# Substitutions in a nanobody designed against a Bacteroidota ribosomal subunit interface protein

The starting design was a 116-residue nanobody modelled against the strands of a ribosomal subunit interface protein from Bacteroidota. All structures and binding effects described here, however plausible, were computed rather than measured.

Target sequence: MPETKFHIELSIKTTHDFECYGKFMLGCIRKFANSLFQKMKGNKKVDDQTILKLEFVETRNDLPVNVQVISCSLEQLAENCRTVTKEIFKFYNLEKS

Starting nanobody, numbered sequentially along the chain: EVQLQASGGGLVQAGGSLRLSCAASRSIAGSYYMGWYRQAPGKQRELVASIISFSRKAYPDSVKGRFAISRDNAENTVYLQMNSLKPEDTAVYYCNTFLAGGGSFWGQGTQVTVSS

A model of the two together, with the target as the first chain:
């Protein structure tokens, strides 16, 4: 069976393009991954002024079959990282058990 | 609603090339993800190329180095260049996109047949 997984990538604009500098592995449960990404703070508009973006990636056998994106400020990134960490801990250590 | 039309398929000898086109009924400039898939008889549909934004491309090992995806927002078209074709590339090829709001849109496929 195809292996479906989810992650969130942090990309930062360096020279002329974005480079990935961080990744949160979310596991394989679509409902959890989708609900987590919906809690991220940011703007769905990504343009030439965007410096930070978060990409929500669905993979199948390690290939990206869907990617959604938001841009965010440094303050929003800090809040988003706190949210991701807290929700992963809660789901996989408290609710799933 | 976006309608996608895949074309450019046909019969080709092994080692040959084809260029598939996927024309959209309206602007795809806002689509962040575009993909090409194929499905051979009795097999599951598989990804053969994806493009994220305008630059990040991904391919499975079975077609890497032989297939190339590109997009042209001015023509509302996504392309798949297929080189060094093999009989195992024989399949119906589909394109898809996702728009803001998470909707997935698929076109009708185009048949590619590679003879030995």
């Amino acid at each position: 069976m195809p292996e479906t997984k989810f992650h969130i990538e942090l990309s930062i604009k360096t020279t002329h393009d974005f480079e990935c500098y961080g990744k949160f592995m979310l596991g394989c449960i679509r409902k959890f991954a989708n609900s987590l990404f919906q809690k991220m703070k940011g703007n769905k508009k990504v343009d030439d002024q965007t410096i930070l973006k978060l990409e929500f990636v669905e993979t199948r056998n390690d290939l990206p079959v869907n990617v959604q994106v938001i841009s965010c400020s440094l303050e929003q990134l800090a809040e988003n990282c706190r949210t991701v960490t807290k929700e992963i801990f809660k789901f996989y250590n408290l609710e799933k058990s | 609603e976006v309608q996608l039309q895949a074309s450019g398929g046909g019969l080709v000898q092994a080692g040959g090339s084809l260029r598939l086109s996927c024309a959209a009924s309206r602007s795809i400039a806002g689509s962040y993800y575009m993909g090409w898939y194929r499905q051979a008889p009795g097999k599951q549909r598989e990804l053969v190329a994806s493009i994220i934004s305008f630059s990040r491309k991904a391919y499975p090992d079975s077609v890497k180095g032989r297939f190339a995806i590109s997009r042209d927002n001015a023509e509302n078209t996504v392309y798949l260049q297929m080189n060094s074709l093999k009989p195992e590339d024989t399949a119906v090829y589909y394109c898809n996109t996702f728009l803001a709001g998470g909707g997935s849109f698929w076109g009708q496929g185009t048949q590619v047949t590679v003879s030995s």

Binder residues Tyr33, Leu47, Ile52, Ala58, Pro60 and Phe98 covered a largely nonpolar stretch of the target, from Leu63 to Val67. Binder Tyr32 and Arg56 reached a charged patch formed by target Glu9, Lys53 and Glu55. Below, residues belong to the binder unless marked as the target's.

## 1. Tyr32Glu/Ile52Asn

Tyr32 in CDR1 hydrogen-bonded to target Lys53 and Glu55 and lay against target Val67 and Val69; Ile52 in CDR2 touched target Pro64 and Val67. Introduced into the starting design, Tyr32Glu/Ile52Asn was predicted to impair binding severely. No reliable pose emerged, possibly because polar asparagine suited the surface under position 52 poorly, or because Glu32 repelled target Glu55.

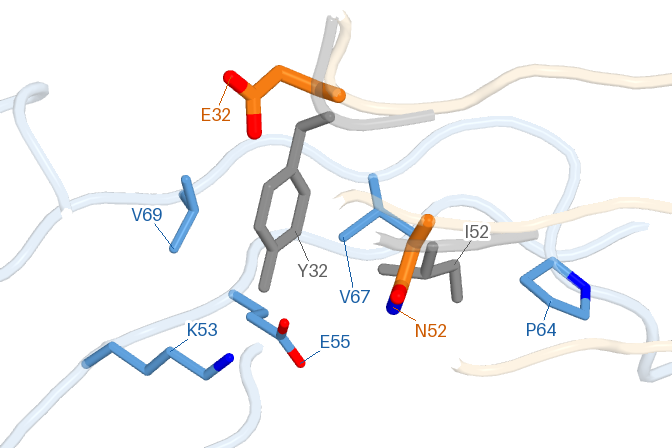
Tyr32Glu/Ile52Asn overlaid on the earlier pose, with old side chains gray, new ones orange, and target Lys53, Glu55, Pro64, Val67 and Val69 blue. Here and below, any dashes link polar atoms that lie close in one sampled model; only those that persist from model to model count as bonds in the text.

## 2. Ser55Leu

Ser55 in CDR2 had no consistent contact with the target. When Ser55Leu was applied, binding was expected to weaken. The mutant could not be placed confidently, and the contacts offered no explanation.

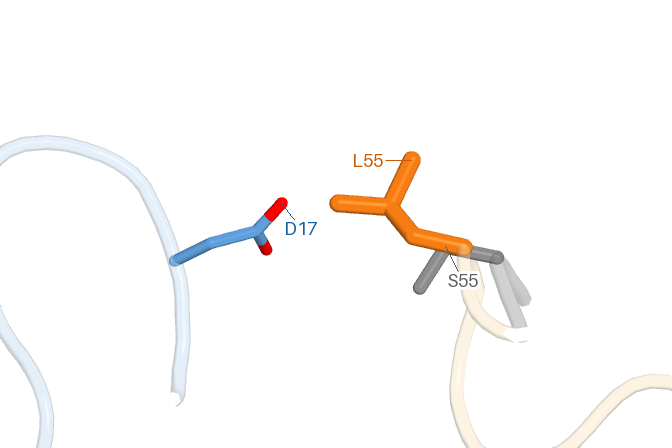
Ser55Leu with target Asp17.

## 3. Phe54Ser/Ser104Glu

Neither Phe54 in CDR2 nor Ser104 in CDR3 engaged the target steadily. When modelled, Phe54Ser/Ser104Glu appeared to enhance binding, and this mutant became the working design. The new residues also lacked lasting contacts, so the gain was unexplained and could not be assigned to either.

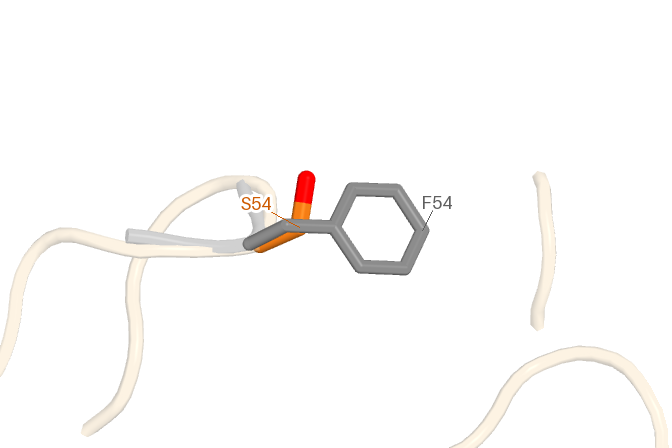
Phe54Ser, with no target residue near enough to draw.

## 4. Phe98Ser

Phe98 in CDR3 rested against target Asn66. Carrying Phe98Ser, the binder was predicted to attach about as firmly as the working design, which was retained. Ser98 hydrogen-bonded to target Asn66 and Tyr33 gained contact with target Val67, perhaps offsetting the loss of the ring.

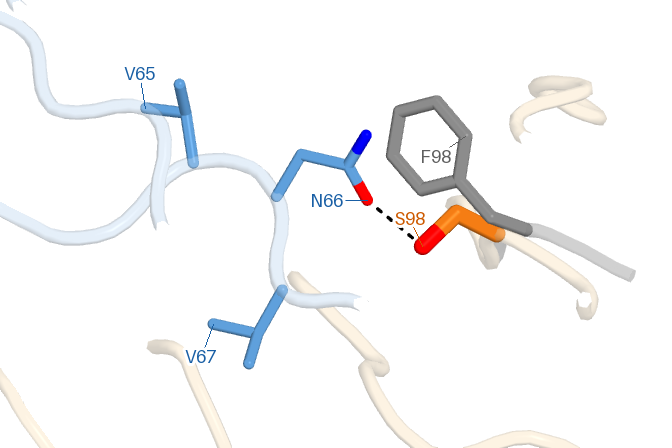
Phe98Ser with target Val65, Asn66 and Val67.

## 5. Tyr33Lys

Tyr33 in CDR1 hydrogen-bonded to the backbone of target Pro64 and lay along target Pro64, Val65 and Asn66. Swapped into the working design, Tyr33Lys greatly reduced predicted binding. No dependable pose remained, suggesting that a flexible, charged chain could not replace the flat ring and its hydroxyl.

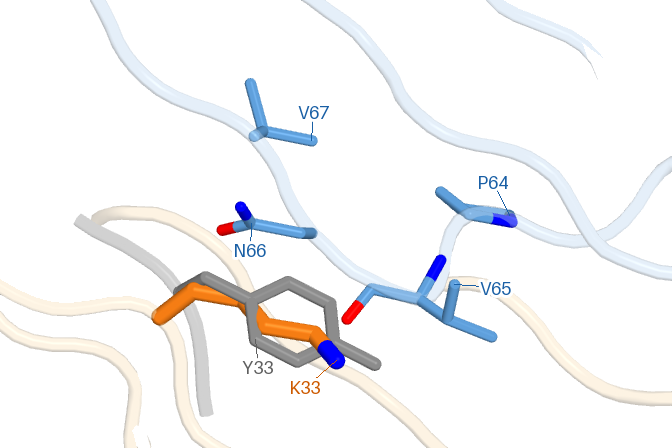
Tyr33Lys overlaid on the earlier pose, with target Pro64 through Val67.

## 6. Ile52Leu/Ala58Thr/Phe98Trp

Ile52 touched target Pro64 and Val67, Ala58 in CDR2 met the same proline, and Phe98 met target Asn66. With Ile52Leu/Ala58Thr/Phe98Trp applied, binding was expected to weaken sharply. The binder's placement became uncertain. Altered branching and added bulk may have spoiled a close fit, although no substitution was isolated.

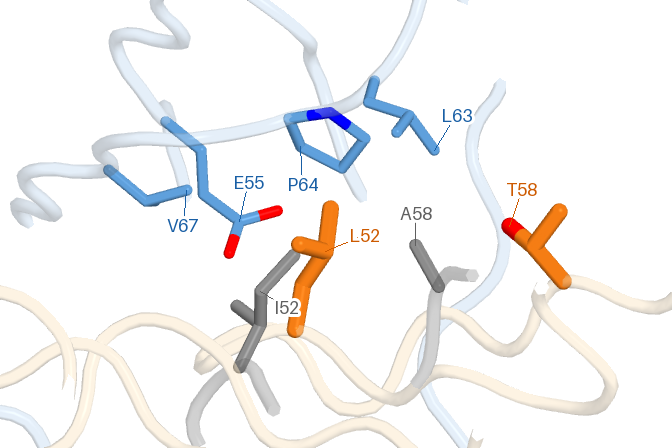
Ile52Leu/Ala58Thr with target Glu55, Leu63, Pro64 and Val67.

## 7. Ser55Gln/Arg56Tyr

In the working design, Ser55 grazed target Asp17, while its CDR2 neighbour Arg56 formed a salt bridge with target Glu55 near the like-charged target Lys53. As modelled, Ser55Gln/Arg56Tyr appeared to impair binding severely. No convincing complex formed. Losing the positive charge was a plausible cause, but position 55 had also proved sensitive by itself.

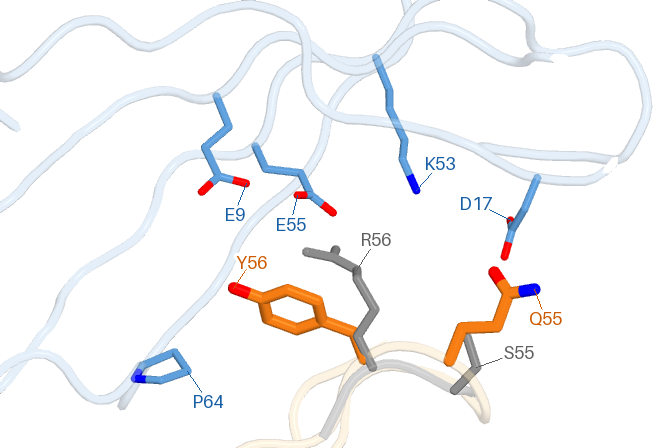
Ser55Gln/Arg56Tyr overlaid on the earlier pose, with target Glu9, Asp17, Lys53, Glu55 and Pro64.

## 8. Phe98Gln

Phe98 offered target Asn66 only packing. Carrying Phe98Gln, the binder was predicted to attach more firmly, and the substitution joined the working design. Gln98 kept that contact and hydrogen-bonded to the backbone of target Val65 and Val67, while Tyr33 gained contact with the latter. Glutamine's amide can both donate and accept hydrogen bonds, and it probably reached backbone groups that the shorter serine could not.

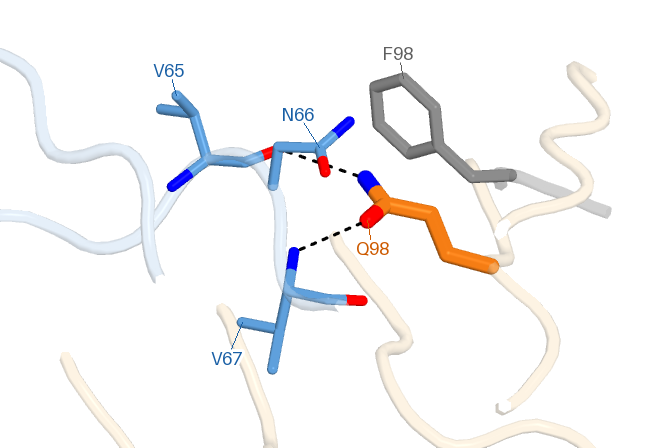
Phe98Gln with target Val65, Asn66 and Val67.

## 9. Arg56Gln/Gly102Asp

Arg56 now formed salt bridges with target Glu9 and Glu55, and Gly102 in CDR3 brushed target Gln68. Placed in the working design, Arg56Gln/Gly102Asp greatly lowered computed binding. The pose was unresolved. Removing a positive charge beside the target's glutamates may have been costly, as may losing glycine's flexibility.

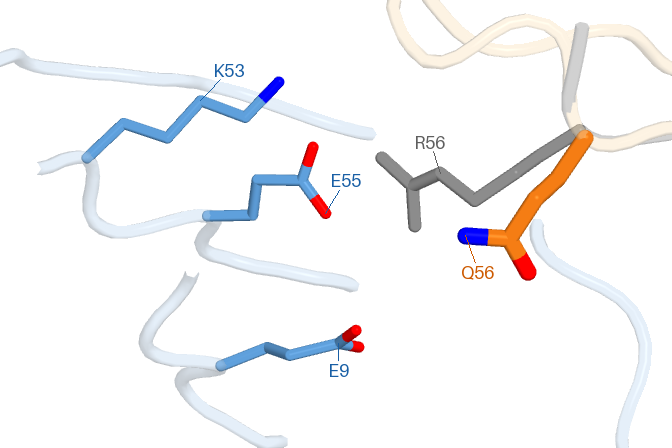
Arg56Gln overlaid on the earlier pose, with target Glu9, Lys53 and Glu55.

## 10. Tyr59Phe

Tyr59 in CDR2 made marginal contact with target Leu63. When Tyr59Phe was applied, binding was expected to weaken. Phenylalanine kept the same light contact, leaving the cost of removing the hydroxyl unexplained.

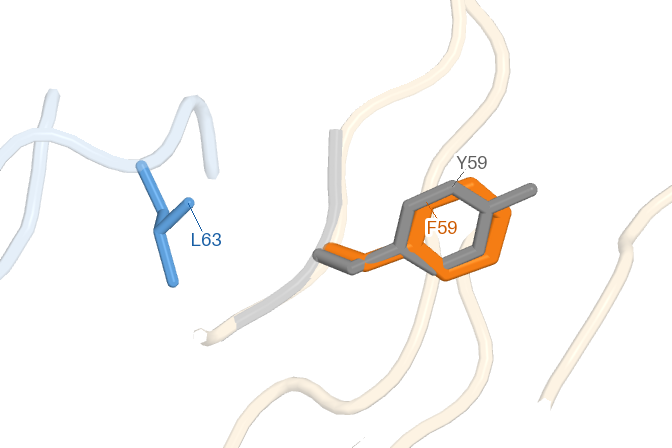
Tyr59Phe with target Leu63.

## 11. Tyr33Lys/Tyr59Phe/Ala100Met

Tyr33 engaged target Pro64, Val65 and Val67; Tyr59 grazed target Leu63; and Ala100 in CDR3 brushed target Lys44 and Val69. In the model, Tyr33Lys/Tyr59Phe/Ala100Met appeared to impair binding severely. No reliable placement was found. Tyr33Lys, very damaging alone, could have accounted for this, so little was learned about methionine.

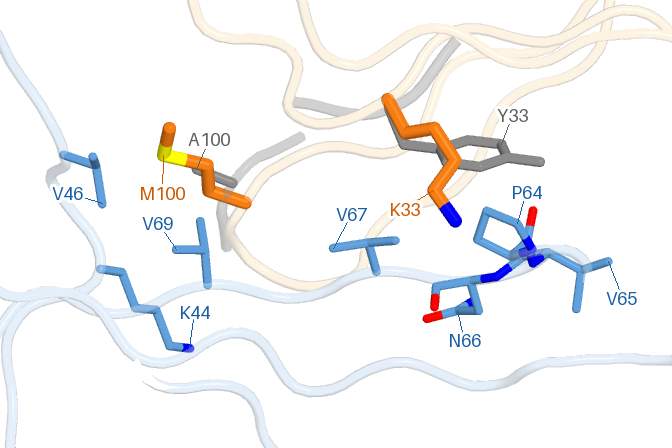
Tyr33Lys/Ala100Met overlaid on the earlier pose, with target Lys44, Val46, Pro64 through Val67, and Val69.

## 12. Ser50Ala/Tyr59Phe

Ser50 in CDR2 only just reached target Pro64, as Tyr59 did target Leu63. Carrying Ser50Ala/Tyr59Phe, the binder was predicted to attach with roughly equal firmness, and the pair was not adopted. Both light contacts persisted. Because Tyr59Phe alone had been unfavorable, Ala50 may have compensated, though the contacts did not show how.

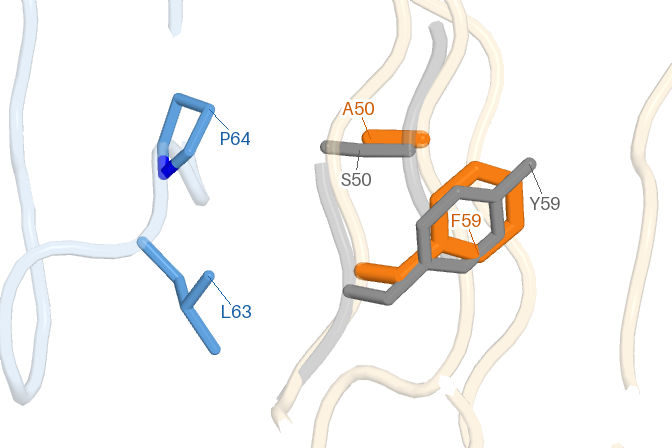
Ser50Ala/Tyr59Phe with target Leu63 and Pro64.

## 13. Tyr32Trp/Tyr33Trp/Leu99Met

Tyr32 hydrogen-bonded to target Lys53 and Glu55, and Tyr33 to the backbone of target Pro64; Leu99 in CDR3 had no regular target partner. Swapped into the working design, Tyr32Trp/Tyr33Trp/Leu99Met sharply reduced predicted binding. The complex was poorly defined, perhaps because the larger indole rings crowded the interface and could not reproduce the tyrosines' hydrogen bonds.

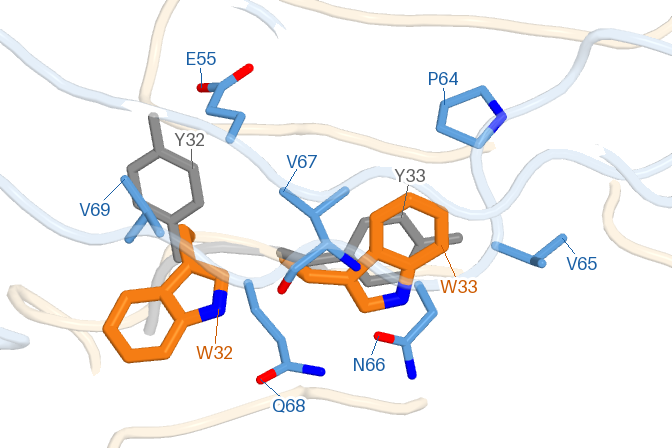
Tyr32Trp/Tyr33Trp overlaid on the earlier pose, with target Glu55 and Pro64 through Val69.

## 14. Ile52Asn/Ala100Gly

Ile52 sat against target Pro64 and Val67, and Ala100 skimmed target Lys44 and Val69. With Ile52Asn/Ala100Gly applied, binding was expected to weaken greatly. No trustworthy pose resulted. Lost nonpolar packing at position 52 was a likely contributor, although glycine might also have loosened CDR3.

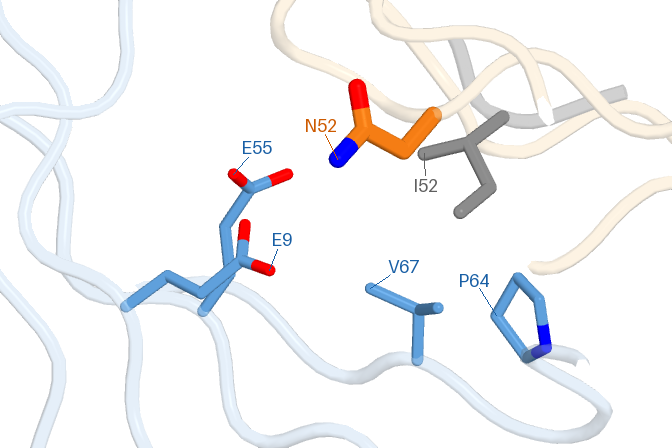
Ile52Asn with target Glu9, Glu55, Pro64 and Val67.

## 15. Tyr32Leu/Ala100Glu

Tyr32 spanned target Lys53, Glu55, Val67 and Val69, while Ala100 lightly met target Lys44 and Val69. When modelled, Tyr32Leu/Ala100Glu appeared to impair binding severely. The binder's position was uncertain. Leucine's inability to form side-chain hydrogen bonds, or glutamate's charge beside a target valine, may have been responsible.

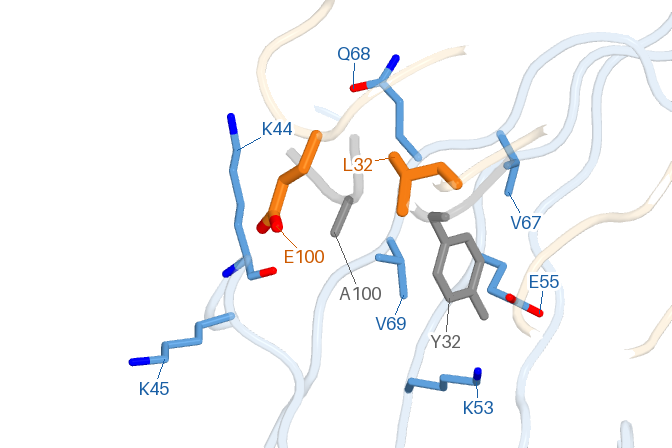
Tyr32Leu/Ala100Glu with target Lys44, Lys45, Lys53, Glu55 and Val67 through Val69.

## 16. Ala100Thr

Ala100 lay at the fringe of the interface, by target Lys44 and Val69. Carrying Ala100Thr, the binder was predicted to hold about as firmly, and the working design kept alanine. Threonine made fuller contact with target Val69, suggesting room for a slightly larger residue but little benefit from it.

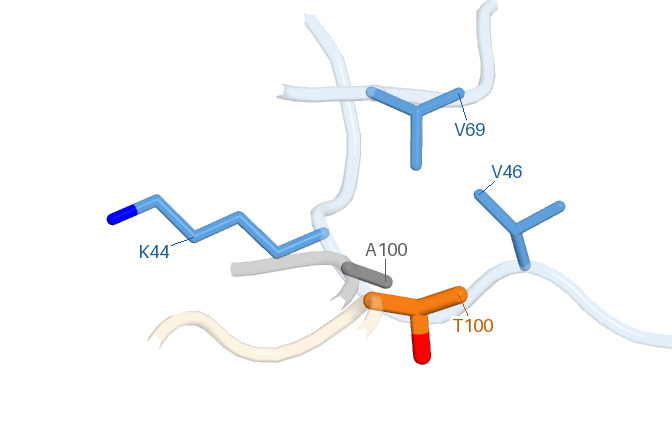
Ala100Thr with target Lys44, Val46 and Val69.

## 17. Ser55Asn/Gln98Asp

Ser55 grazed target Asp17, and Gln98 hydrogen-bonded to the backbone of target Val65 and Val67. Introduced into the working design, Ser55Asn/Gln98Asp greatly diminished computed binding. No pose could be assigned with confidence. Aspartate, shorter and lacking a side-chain donor, probably could not maintain those bonds. Since serine had been tolerated at position 98, the new charge or the substitution at 55 may also have mattered.

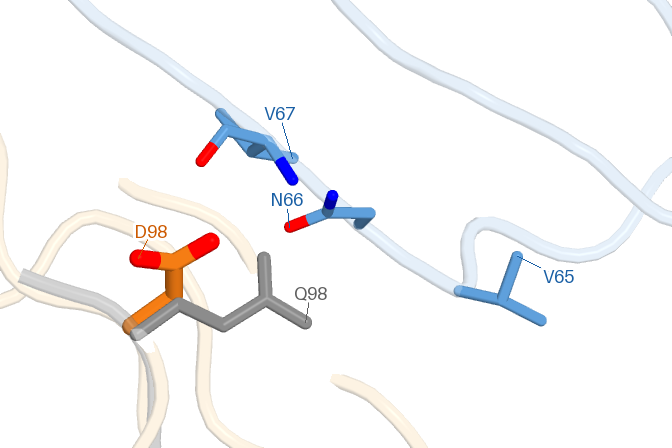
Gln98Asp with target Val65, Asn66 and Val67.

## 18. Ala29Ser/Tyr32Asn/Ser50Ala

Ala29 in CDR1 had no persistent target contact, Tyr32 hydrogen-bonded to target Lys53 and Glu55, and Ser50 brushed target Pro64. When Ala29Ser/Tyr32Asn/Ser50Ala was applied, binding was expected to strengthen, and all three substitutions entered the working design.

Asn32 still touched target Val67 and Val69, and now hydrogen-bonded to the former's backbone. Binder Ser53 took over hydrogen bonding to target Lys53 and Glu55. Arg56 lost its salt bridge to target Glu55, but also its unfavorable proximity to target Lys53. Ser29 and Ala50 added no contacts. The smaller residue at 32 may have let CDR2 settle against the target, though its contribution was not isolated.

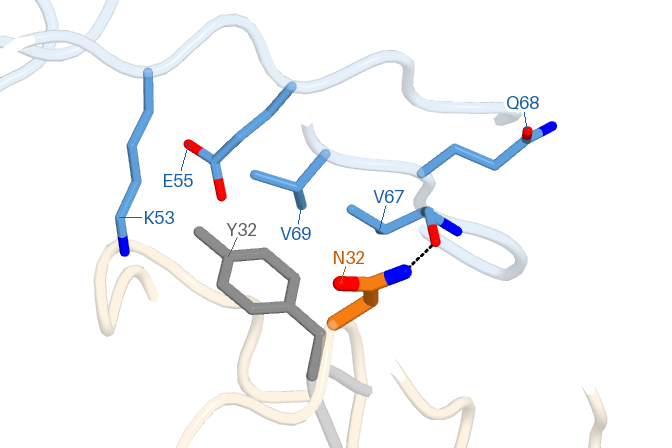
Tyr32Asn with target Lys53, Glu55 and Val67 through Val69.

## 19. Asn32Met/Ser54Trp/Arg56Lys

Asn32 hydrogen-bonded to the backbone of target Val67, Ser54 now hydrogen-bonded to target Glu55, and Arg56 paired with target Glu9. As modelled, Asn32Met/Ser54Trp/Arg56Lys appeared to impair binding severely.

Lys56 preserved the salt bridge, but Met32 only touched target Val69, and Trp54 lay against target Phe18 and Lys53. Binder Ser53 exchanged its earlier hydrogen bonds for a side-chain bond to target Glu55. The new nonpolar contacts probably failed to make up for the lost backbone hydrogen bonds.

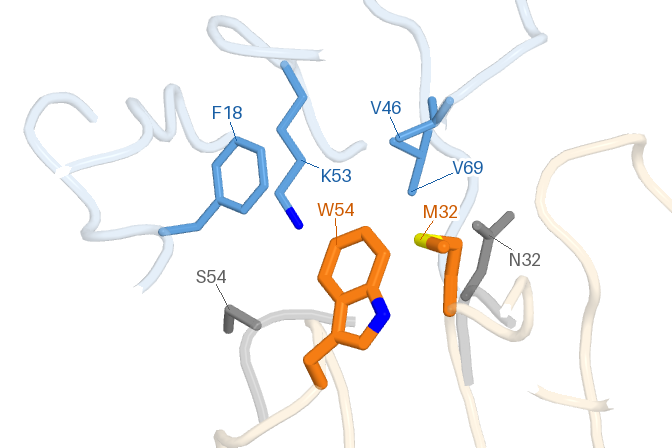
Asn32Met/Ser54Trp, with the old binder overlaid on the new pose beside target Phe18, Val46, Lys53 and Val69.

## The final design and what the predictions favored

Mutant 18 was the best design overall, carrying Ala29Ser/Tyr32Asn/Ser50Ala/Phe54Ser/Phe98Gln/Ser104Glu. Its predicted binding was far better than the starting design's, and its interface was modelled with moderate confidence.

Final sequence: EVQLQASGGGLVQAGGSLRLSCAASRSISGSNYMGWYRQAPGKQRELVAAIISSSRKAYPDSVKGRFAISRDNAENTVYLQMNSLKPEDTAVYYCNTQLAGGGEFWGQGTQVTVSS

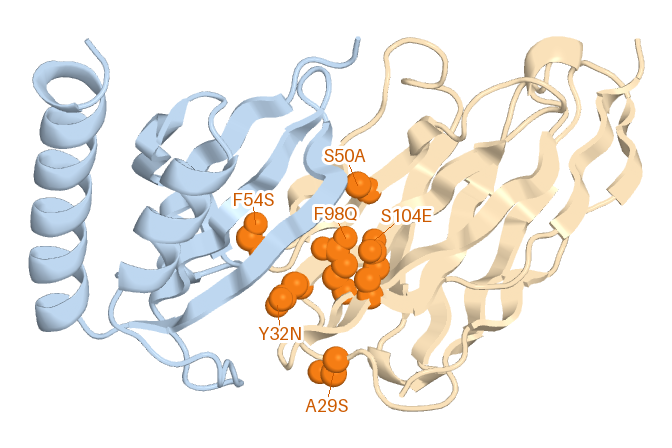
The final complex, with the target pale blue, the binder pale orange and the side chains that differ from the start as orange spheres.

The predictions favored a binder that covered the target's Leu63 to Val69 stretch while hydrogen-bonding to its backbone. Tyr33 combined ring packing with such a bond, and the neutral amides of Asn32 and Gln98 supplied others; only the gain from Gln98 was shown in isolation. Branched Ile52 and small Ala58 fitted against target Pro64, while the unvaried framework residues Leu47 and Pro60 covered target Leu63. At the charged patch, the favored arrangement set small, polar Ser53 and Ser54 against target Lys53 and Glu55, with a positive residue at 56 facing target Glu9.

The predictions argued against Tyr33Lys, Ser55Leu and Tyr59Phe as single substitutions. Less directly, combined mutants argued against replacing Ile52, neutralizing position 56, placing acidic or bulky nonpolar replacements at 32 or 98, and putting a large aromatic residue at 54. Added bulk brought no clear predicted benefit, whereas well-placed hydrogen bonds to the target's backbone accompanied the gains that the contacts could explain.